Side-chain requirements of a minibinder against an archaeal HEPN domain

The surface that the binder covers on its target, a HEPN domain-containing protein from Archaea, is formed mainly by helices, with loops at its edges. It has a largely nonpolar centre and a charged rim. The starting design, a 66-residue minibinder, lays two helices across it.

Target sequence: MRIDKHIQKSIRFEETMQKLDDENDYETIVEICMLASAHYINASLHKIGRLRIDKDIKHNVLEGFLKREKPFDNSEEVSILIGRLERLRPSHVYGSGKNGEIARVAKECYFKIKQICEGIL

Starting binder sequence: ESDDDDDDDDEAAVDKAFDQFLDALDKAKASGGKGSGDARKKVLKAFRKFLKAYDNQLDKEAKEEE

Modelled complex:
Amino acid sequence: MRIDKHIQKSIRFEETMQKLDDENDYETIVEICMLASAHYINASLHKIGRLRIDKDIKHNVLEGFLKREKPFDNSEEVSILIGRLERLRPSHVYGSGKNGEIARVAKECYFKIKQICEGIL
Amino acid sequence: ESDDDDDDDDEAAVDKAFDQFLDALDKAKASGGKGSGDARKKVLKAFRKFLKAYDNQLDKEAKEEE
């Protein structure tokens, strides 16, 4: 997927986050934050020449790829952030999360990833 | 020739599913939130359909690599 298309999808997902309710739509918010983050990360990887133009890395592989390959200076921070997003999807088992808190944490992870990726793009 | 329309078709399907999700979301907001149990089920269903279309596009790329 081209860089500009990745960014357009991330922006559209970000706009949709603002239409959703943190308390009632937290599952959808987490998924959207994950996809928007994955798009920004893939756009950045394409920009620095780490991916073929027609290849993207799936969101559930990004954490390990970034931790291992360290393709850019902030790769470890982005790896931690995307990994946190992945763990918000499968389970909120620890019992400490309110629905709104989970949505806010997911959005924080996305906006931090976005800021880092924008510095690369 | 429409050989390159395959990429367009996949993205169009993903975009269409997302538009359907947004439409379902707008309907849920119009219901005032409280009587919206059915509308919220439709929002979640539309979102899951979008997710499936999105993942299918990624799986297609992975298959061509291997």

All structures and changes in binding described here come from computational prediction, with no laboratory measurement. Each step mutates the binder and is compared with the running best, which is initially the starting design.

1. The first step combines E11W, F18T and F47V. Binder E11 forms a salt bridge with target K5, while F18 lies against target R12, F13 and T16, and F47 against T28, E31 and I32. After these mutations, the predicted affinity is lower, and they are discarded. W11 rests on target M1, T18 only grazes K9 and R12, and V47 retains just E31. A new salt bridge from binder R48 to target E31 apparently cannot make up for the lost rings and charge pair.

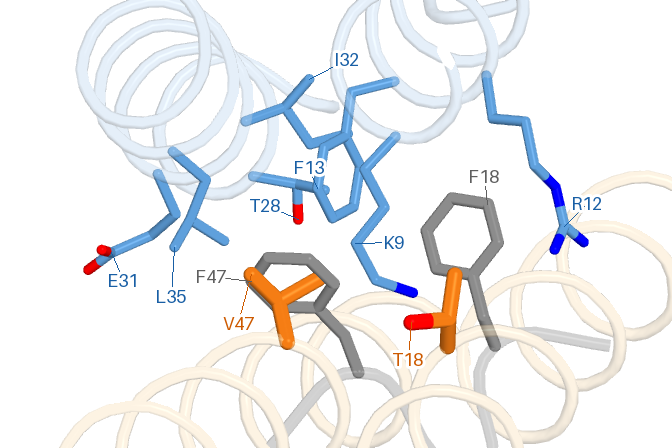
F47V and F18T near target K9, R12, F13, T28, E31 and I32, with old side chains in gray, new ones in orange and target residues in blue. Dashes in these pictures mark polar contacts in a single prediction; the text goes by what most predictions agree on, which may be fewer bonds.

2. D23E alters a binder residue with no stable contact, and R40H replaces an arginine that touches target N24 and pairs with D25. Applied to the running best, the two are predicted to be binding-neutral and are not kept. E23 also makes no lasting contact, while H40 lies against N24 and D25 and hydrogen-bonds to the latter, perhaps standing in for the salt bridge.

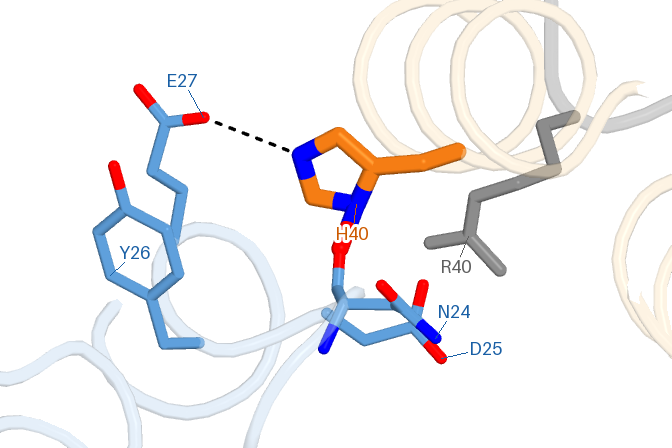
R40H beside target N24, D25, Y26 and E27.

3. D15Y replaces the salt-bridge partner of target K9, and F21M replaces a ring seated on target T16, T28 and I32. Incorporating both is expected to reduce affinity, so the running best stands. The variant has no reliable placement on the target. Losing the charge pair or exchanging a rigid ring for a flexible chain could each be responsible.

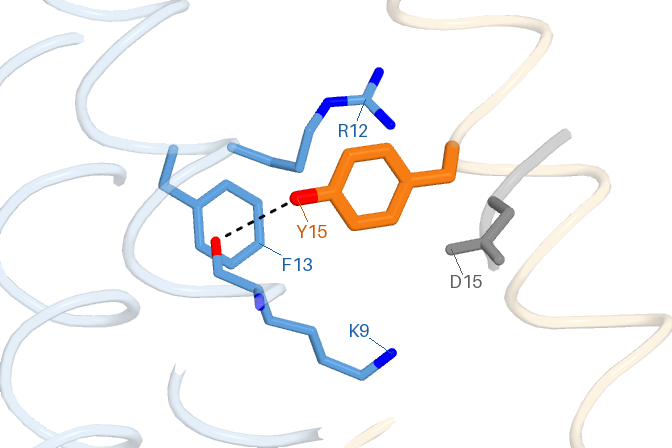
D15Y with target K9, R12 and F13.

4. F21K alone changes the same ring over target T16, T28 and I32. Checked in silico, it looks like a downgrade and is dropped. The model cannot settle on a bound arrangement. This largely nonpolar patch probably suits phenylalanine because burying a lysine there would strip water from its charge.

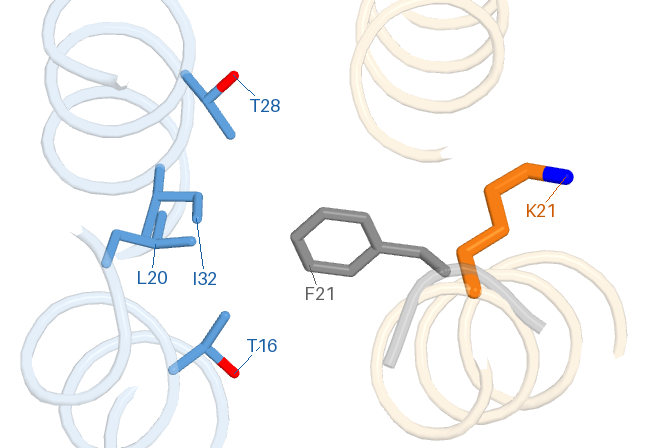
F21K among target T16, L20, T28 and I32.

5. D15M, F21W and L22F are made together. The original residues pair with target K9, cover the T16, T28 and I32 patch, and touch T16, respectively. With these mutations, the computed affinity is lower, and none is retained. The binding geometry is again uncertain. Two enlarged neighbours may crowd target T16, although the loss of the acid at binder position 15 is another explanation.

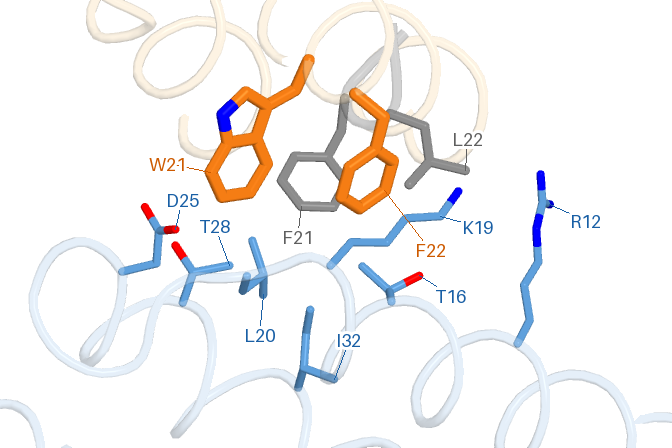
F21W and L22F, laid onto the earlier design's pose, near target T16, K19, L20, T28 and I32.

6. E11Y, L25Y and F47H replace the binder's contacts with target K5, with K19 and L20, and with T28, E31 and I32, respectively. Applied to the running best, they disfavor binding in the model and are set aside. Y11 meets target M1 and K9, Y25 touches L20 and hydrogen-bonds to D25, and H47 keeps only T28. The binder shifts, drawing its F21 off target T16 and I32 and breaking its R40 salt bridge, so the new contacts seem to come at the expense of the central packing.

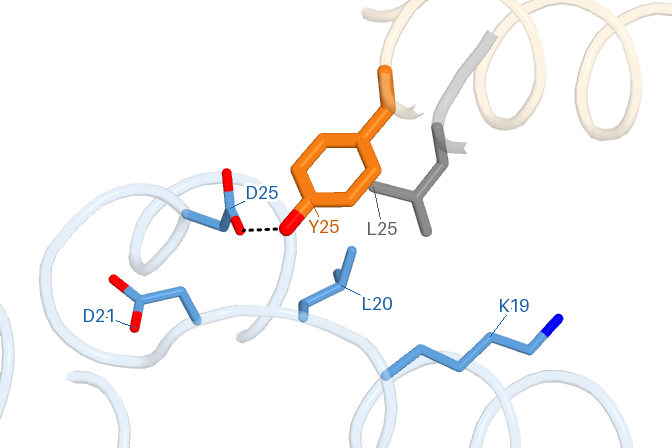
L25Y near target K19, L20, D21 and D25.

7. E64V changes a residue in the binder's C-terminal tail that has no persistent target contact. Incorporating it is not expected to alter affinity, and it is not adopted here. The valine only brushes target K55, probably burying too little surface to matter.

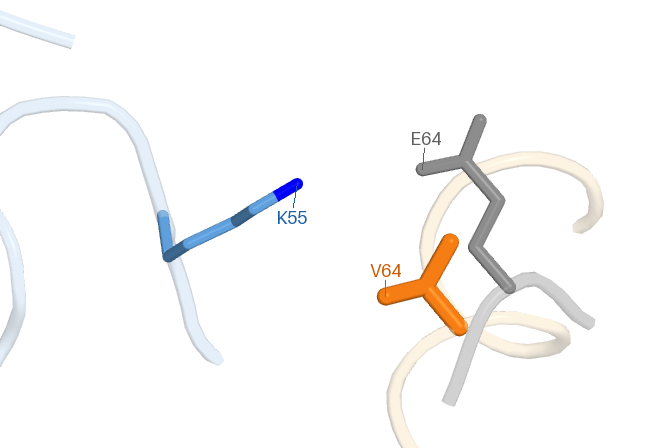
E64V and target K55, with the old binder laid onto the new pose.

8. L44V shortens a residue that grazes target T28, and E65D shortens a tail residue resting on target K55. Checked in silico, the pair looks like a wash and is left behind. Neither new side chain holds a contact, which suggests that the original contacts contribute little.

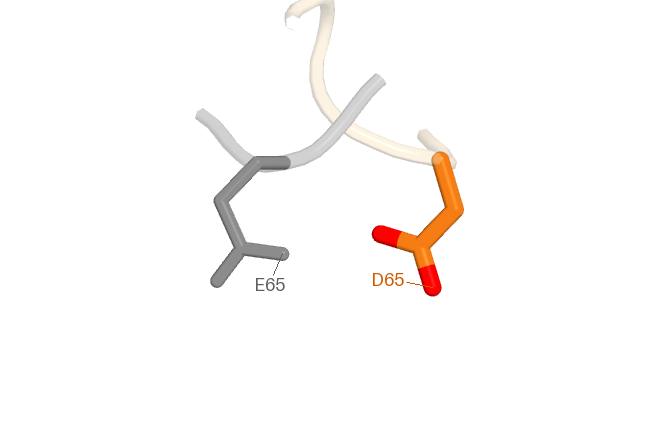
E65D, with the old binder laid onto the new pose and no target residue close enough to draw.

9. Y54L replaces a tyrosine on the binder's second helix that lies against target L35 and H39 and hydrogen-bonds to H39. After Y54L, the predicted affinity is much lower, and the tyrosine stays. No dependable complex emerges. Leucine is still hydrophobic, so the site appears to need the ring's reach and shape, its hydroxyl, or both.

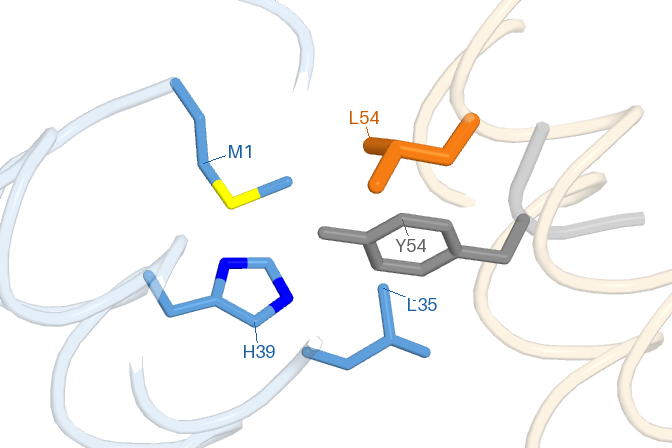
Y54L with target M1, L35 and H39.

10. D19E, R40I and L58D come as a set. Binder D19 pairs with target R12, R40 touches N24 and pairs with D25, and L58 leans on target K58. Applied to the running best, the set is predicted to disfavor binding and is rejected. The binder's position is too uncertain for its contacts to be read. Isoleucine cannot offer target D25 a polar partner, but the three effects cannot be separated.

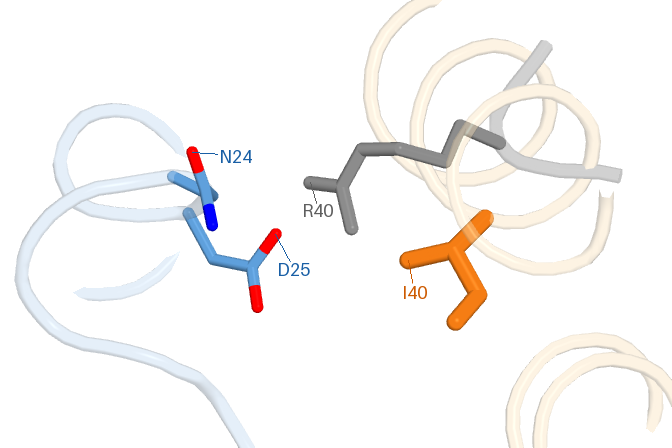
R40I beside target N24 and D25.

11. R40L replaces the arginine at target N24 and D25, while Y54G removes the side chain that engages target L35 and H39. Incorporating both is expected to reduce affinity sharply, and neither is kept. The model finds no trustworthy way to dock the variant. Step 9 suggests that losing the tyrosine could suffice, and glycine may also loosen the helix, though R40L may contribute.

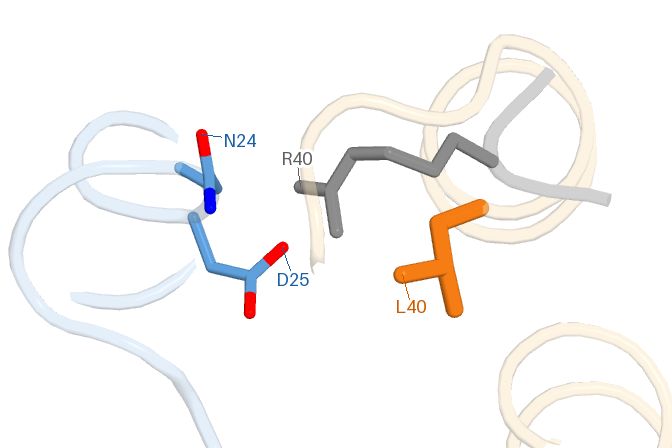
R40L, laid onto the earlier design's pose, by target N24 and D25.

12. E11G, F21V and L25F all fall on the binder's first helix, where the original residues meet target K5, the T16, T28 and I32 patch, and K19 and L20, respectively. Checked in silico, they look like a downgrade and are abandoned. The bound arrangement is unresolved. Valine may underfill the patch, in keeping with the other variants lacking F21, but the lost salt bridge and bulkier residue 25 could also matter.

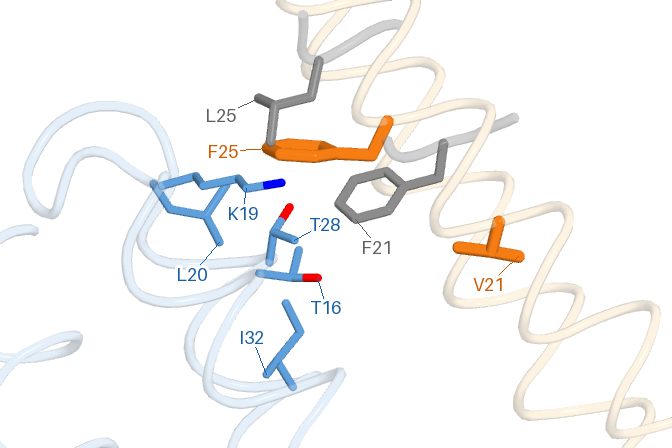
L25F and F21V near target T16, K19, L20, T28 and I32.

13. D59E lengthens a binder acid that forms a salt bridge with target K58. After D59E, the computed affinity is about the same, so the aspartate remains. E59 still touches the lysine without forming the bridge, which hints that this charge pair is worth little.

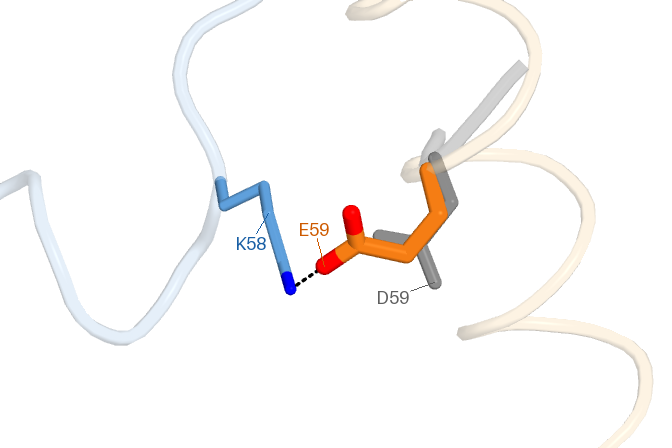
D59E with target K58.

14. R40K keeps the positive charge of the residue facing target N24 and D25. Applied to the running best, it is binding-neutral in the model and is not taken up. K40 makes no stable contact, and binder F21 loses touch with target I32. The arginine's salt bridge thus seems dispensable, perhaps because water competes for such charges at the rim.

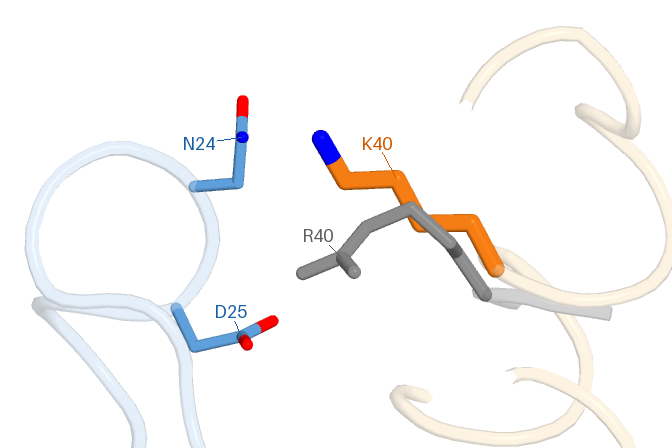
R40K beside target N24 and D25.

15. L44N and L58E replace two binder leucines, one just reaching target T28 and the other resting on target K58. Incorporating them is expected to boost affinity, and the variant becomes the running best. N44 has no steady partner. Binder E58 keeps the contact with target K58 and hydrogen-bonds to both the backbone and side chain of target H59, while binder A62 also meets K58. These bonds make L58E the likelier cause, although it is not tested alone. The shorter aspartate of step 10 might not reach as far, but its companion mutations obscure the comparison.

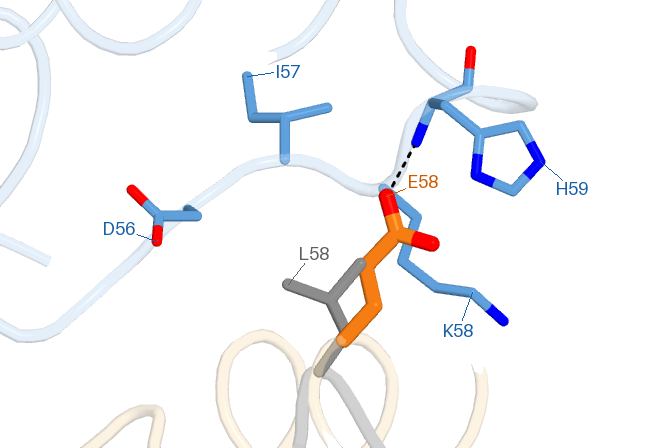
L58E along target D56, I57, K58 and H59.

16. E61L replaces a binder glutamate that sits close to the like charge of target D56. Checked in silico, it looks like an upgrade and joins the running best. L61 lies against target M1 and D56, and its backbone hydrogen-bonds to that of D56. Binder D55 gains a salt bridge with target K58, while binder L25 and L51 lose contact with target K19 and E31, respectively. Relief of the repulsion probably lets the end of the helix settle against the target loop.

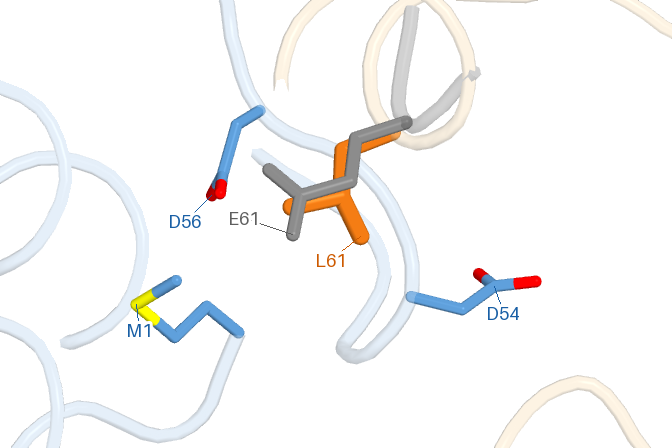
E61L with target M1, D54 and D56.

17. A28R, R40H and E64V are introduced together. In the running best, binder A28 has no stable contact, R40 pairs with target D25, and E64 grazes target K55. After these mutations, the predicted affinity is higher, and all three are carried forward. R28 takes over the salt bridge to D25, H40 only skims N24 and D25, and V64 lies against target D54 and K55 with a backbone hydrogen bond to K55. Binder K29 loses a hydrogen bond to the backbone of target K19. The neutral results of steps 2 and 7 might point to A28R, but the valine now sits more closely, so the gain may be shared.

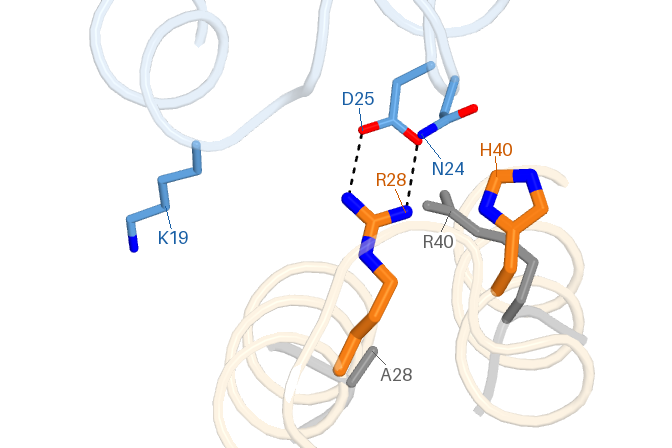
R40H and A28R near target K19, N24 and D25.

18. D59G removes the binder side chain that forms a salt bridge with target K58. Applied to the running best, it is predicted to be binding-neutral and is not retained. The glycine makes only glancing contact with K58. As in step 13, the bridge appears expendable, perhaps helped here by the other binder acids around that lysine.

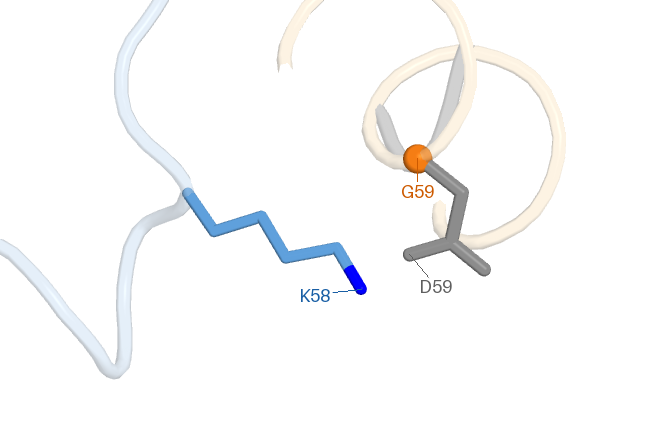
D59G with target K58.

19. Q20D adds a negative charge at a first-helix position with no lasting target contact. Incorporating it is not expected to alter affinity, and the running best is unchanged. The aspartate likewise finds no partner, which probably explains the indifference.

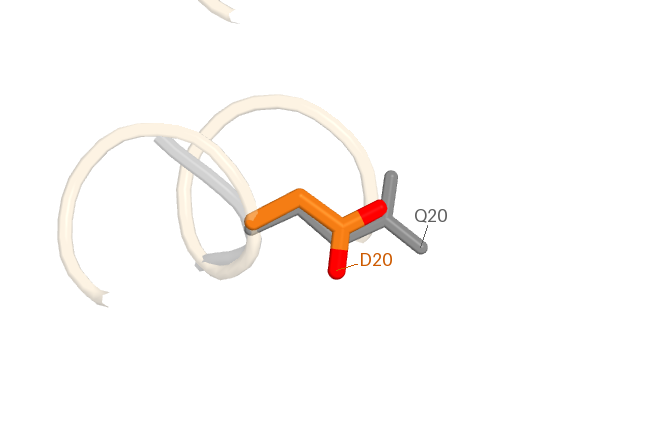
Q20D, with no target residue close enough to draw.

The best design overall is that of step 17, carrying A28R, R40H, L44N, L58E, E61L and E64V. Its modelled interface is confident, and its predicted binding is far better than that of the starting design.

Final binder sequence: ESDDDDDDDDEAAVDKAFDQFLDALDKRKASGGKGSGDAHKKVNKAFRKFLKAYDNQEDKLAKVEE

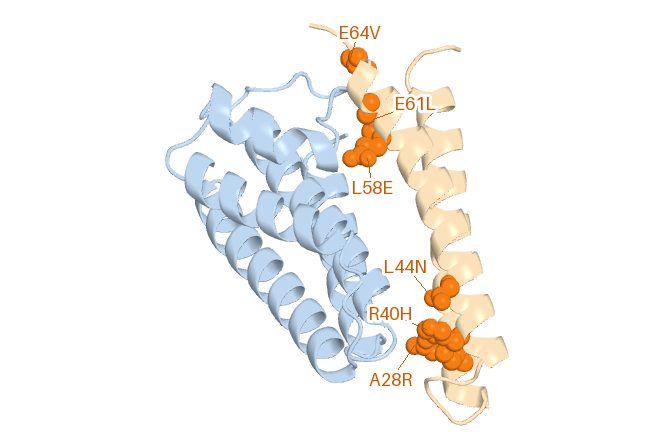
The whole final complex, with the target in pale blue, the binder in pale orange and side chains that differ from the start as orange spheres.

Against this target, the predictions favor an aromatic centre. Single mutations give the clearest support to binder Y54, which covers target F13, L35 and H39 and hydrogen-bonds to H39, and to F21 on target T16 and T28. Binder F18, F47 and F50 complete the cover over target F13, I32 and L35, with L22 and L25 on target T16 and L20. These are changed only in combination or not at all, so their individual weights are unknown.

At the rim, the favored design sets binder acids E11, D15, D19 and D26 against target K5, K9, R12 and K19, and an arginine at position 28 against target D25. Along the target stretch from D54 to H59, it places a hydrogen-bonding glutamate at binder position 58 and nonpolar residues at 61 and 64, whose backbones also bond to the target. Binder positions 20, 23, 44, 59 and 65 appear tolerant, and position 40 accepts lysine or histidine.

The predictions argue against losing the tyrosine at binder position 54, burying a charge at 21, and placing an acid at 61 beside target D56. More tentatively, they also discourage replacing the other central rings or trading the first helix's salt bridges for bulk.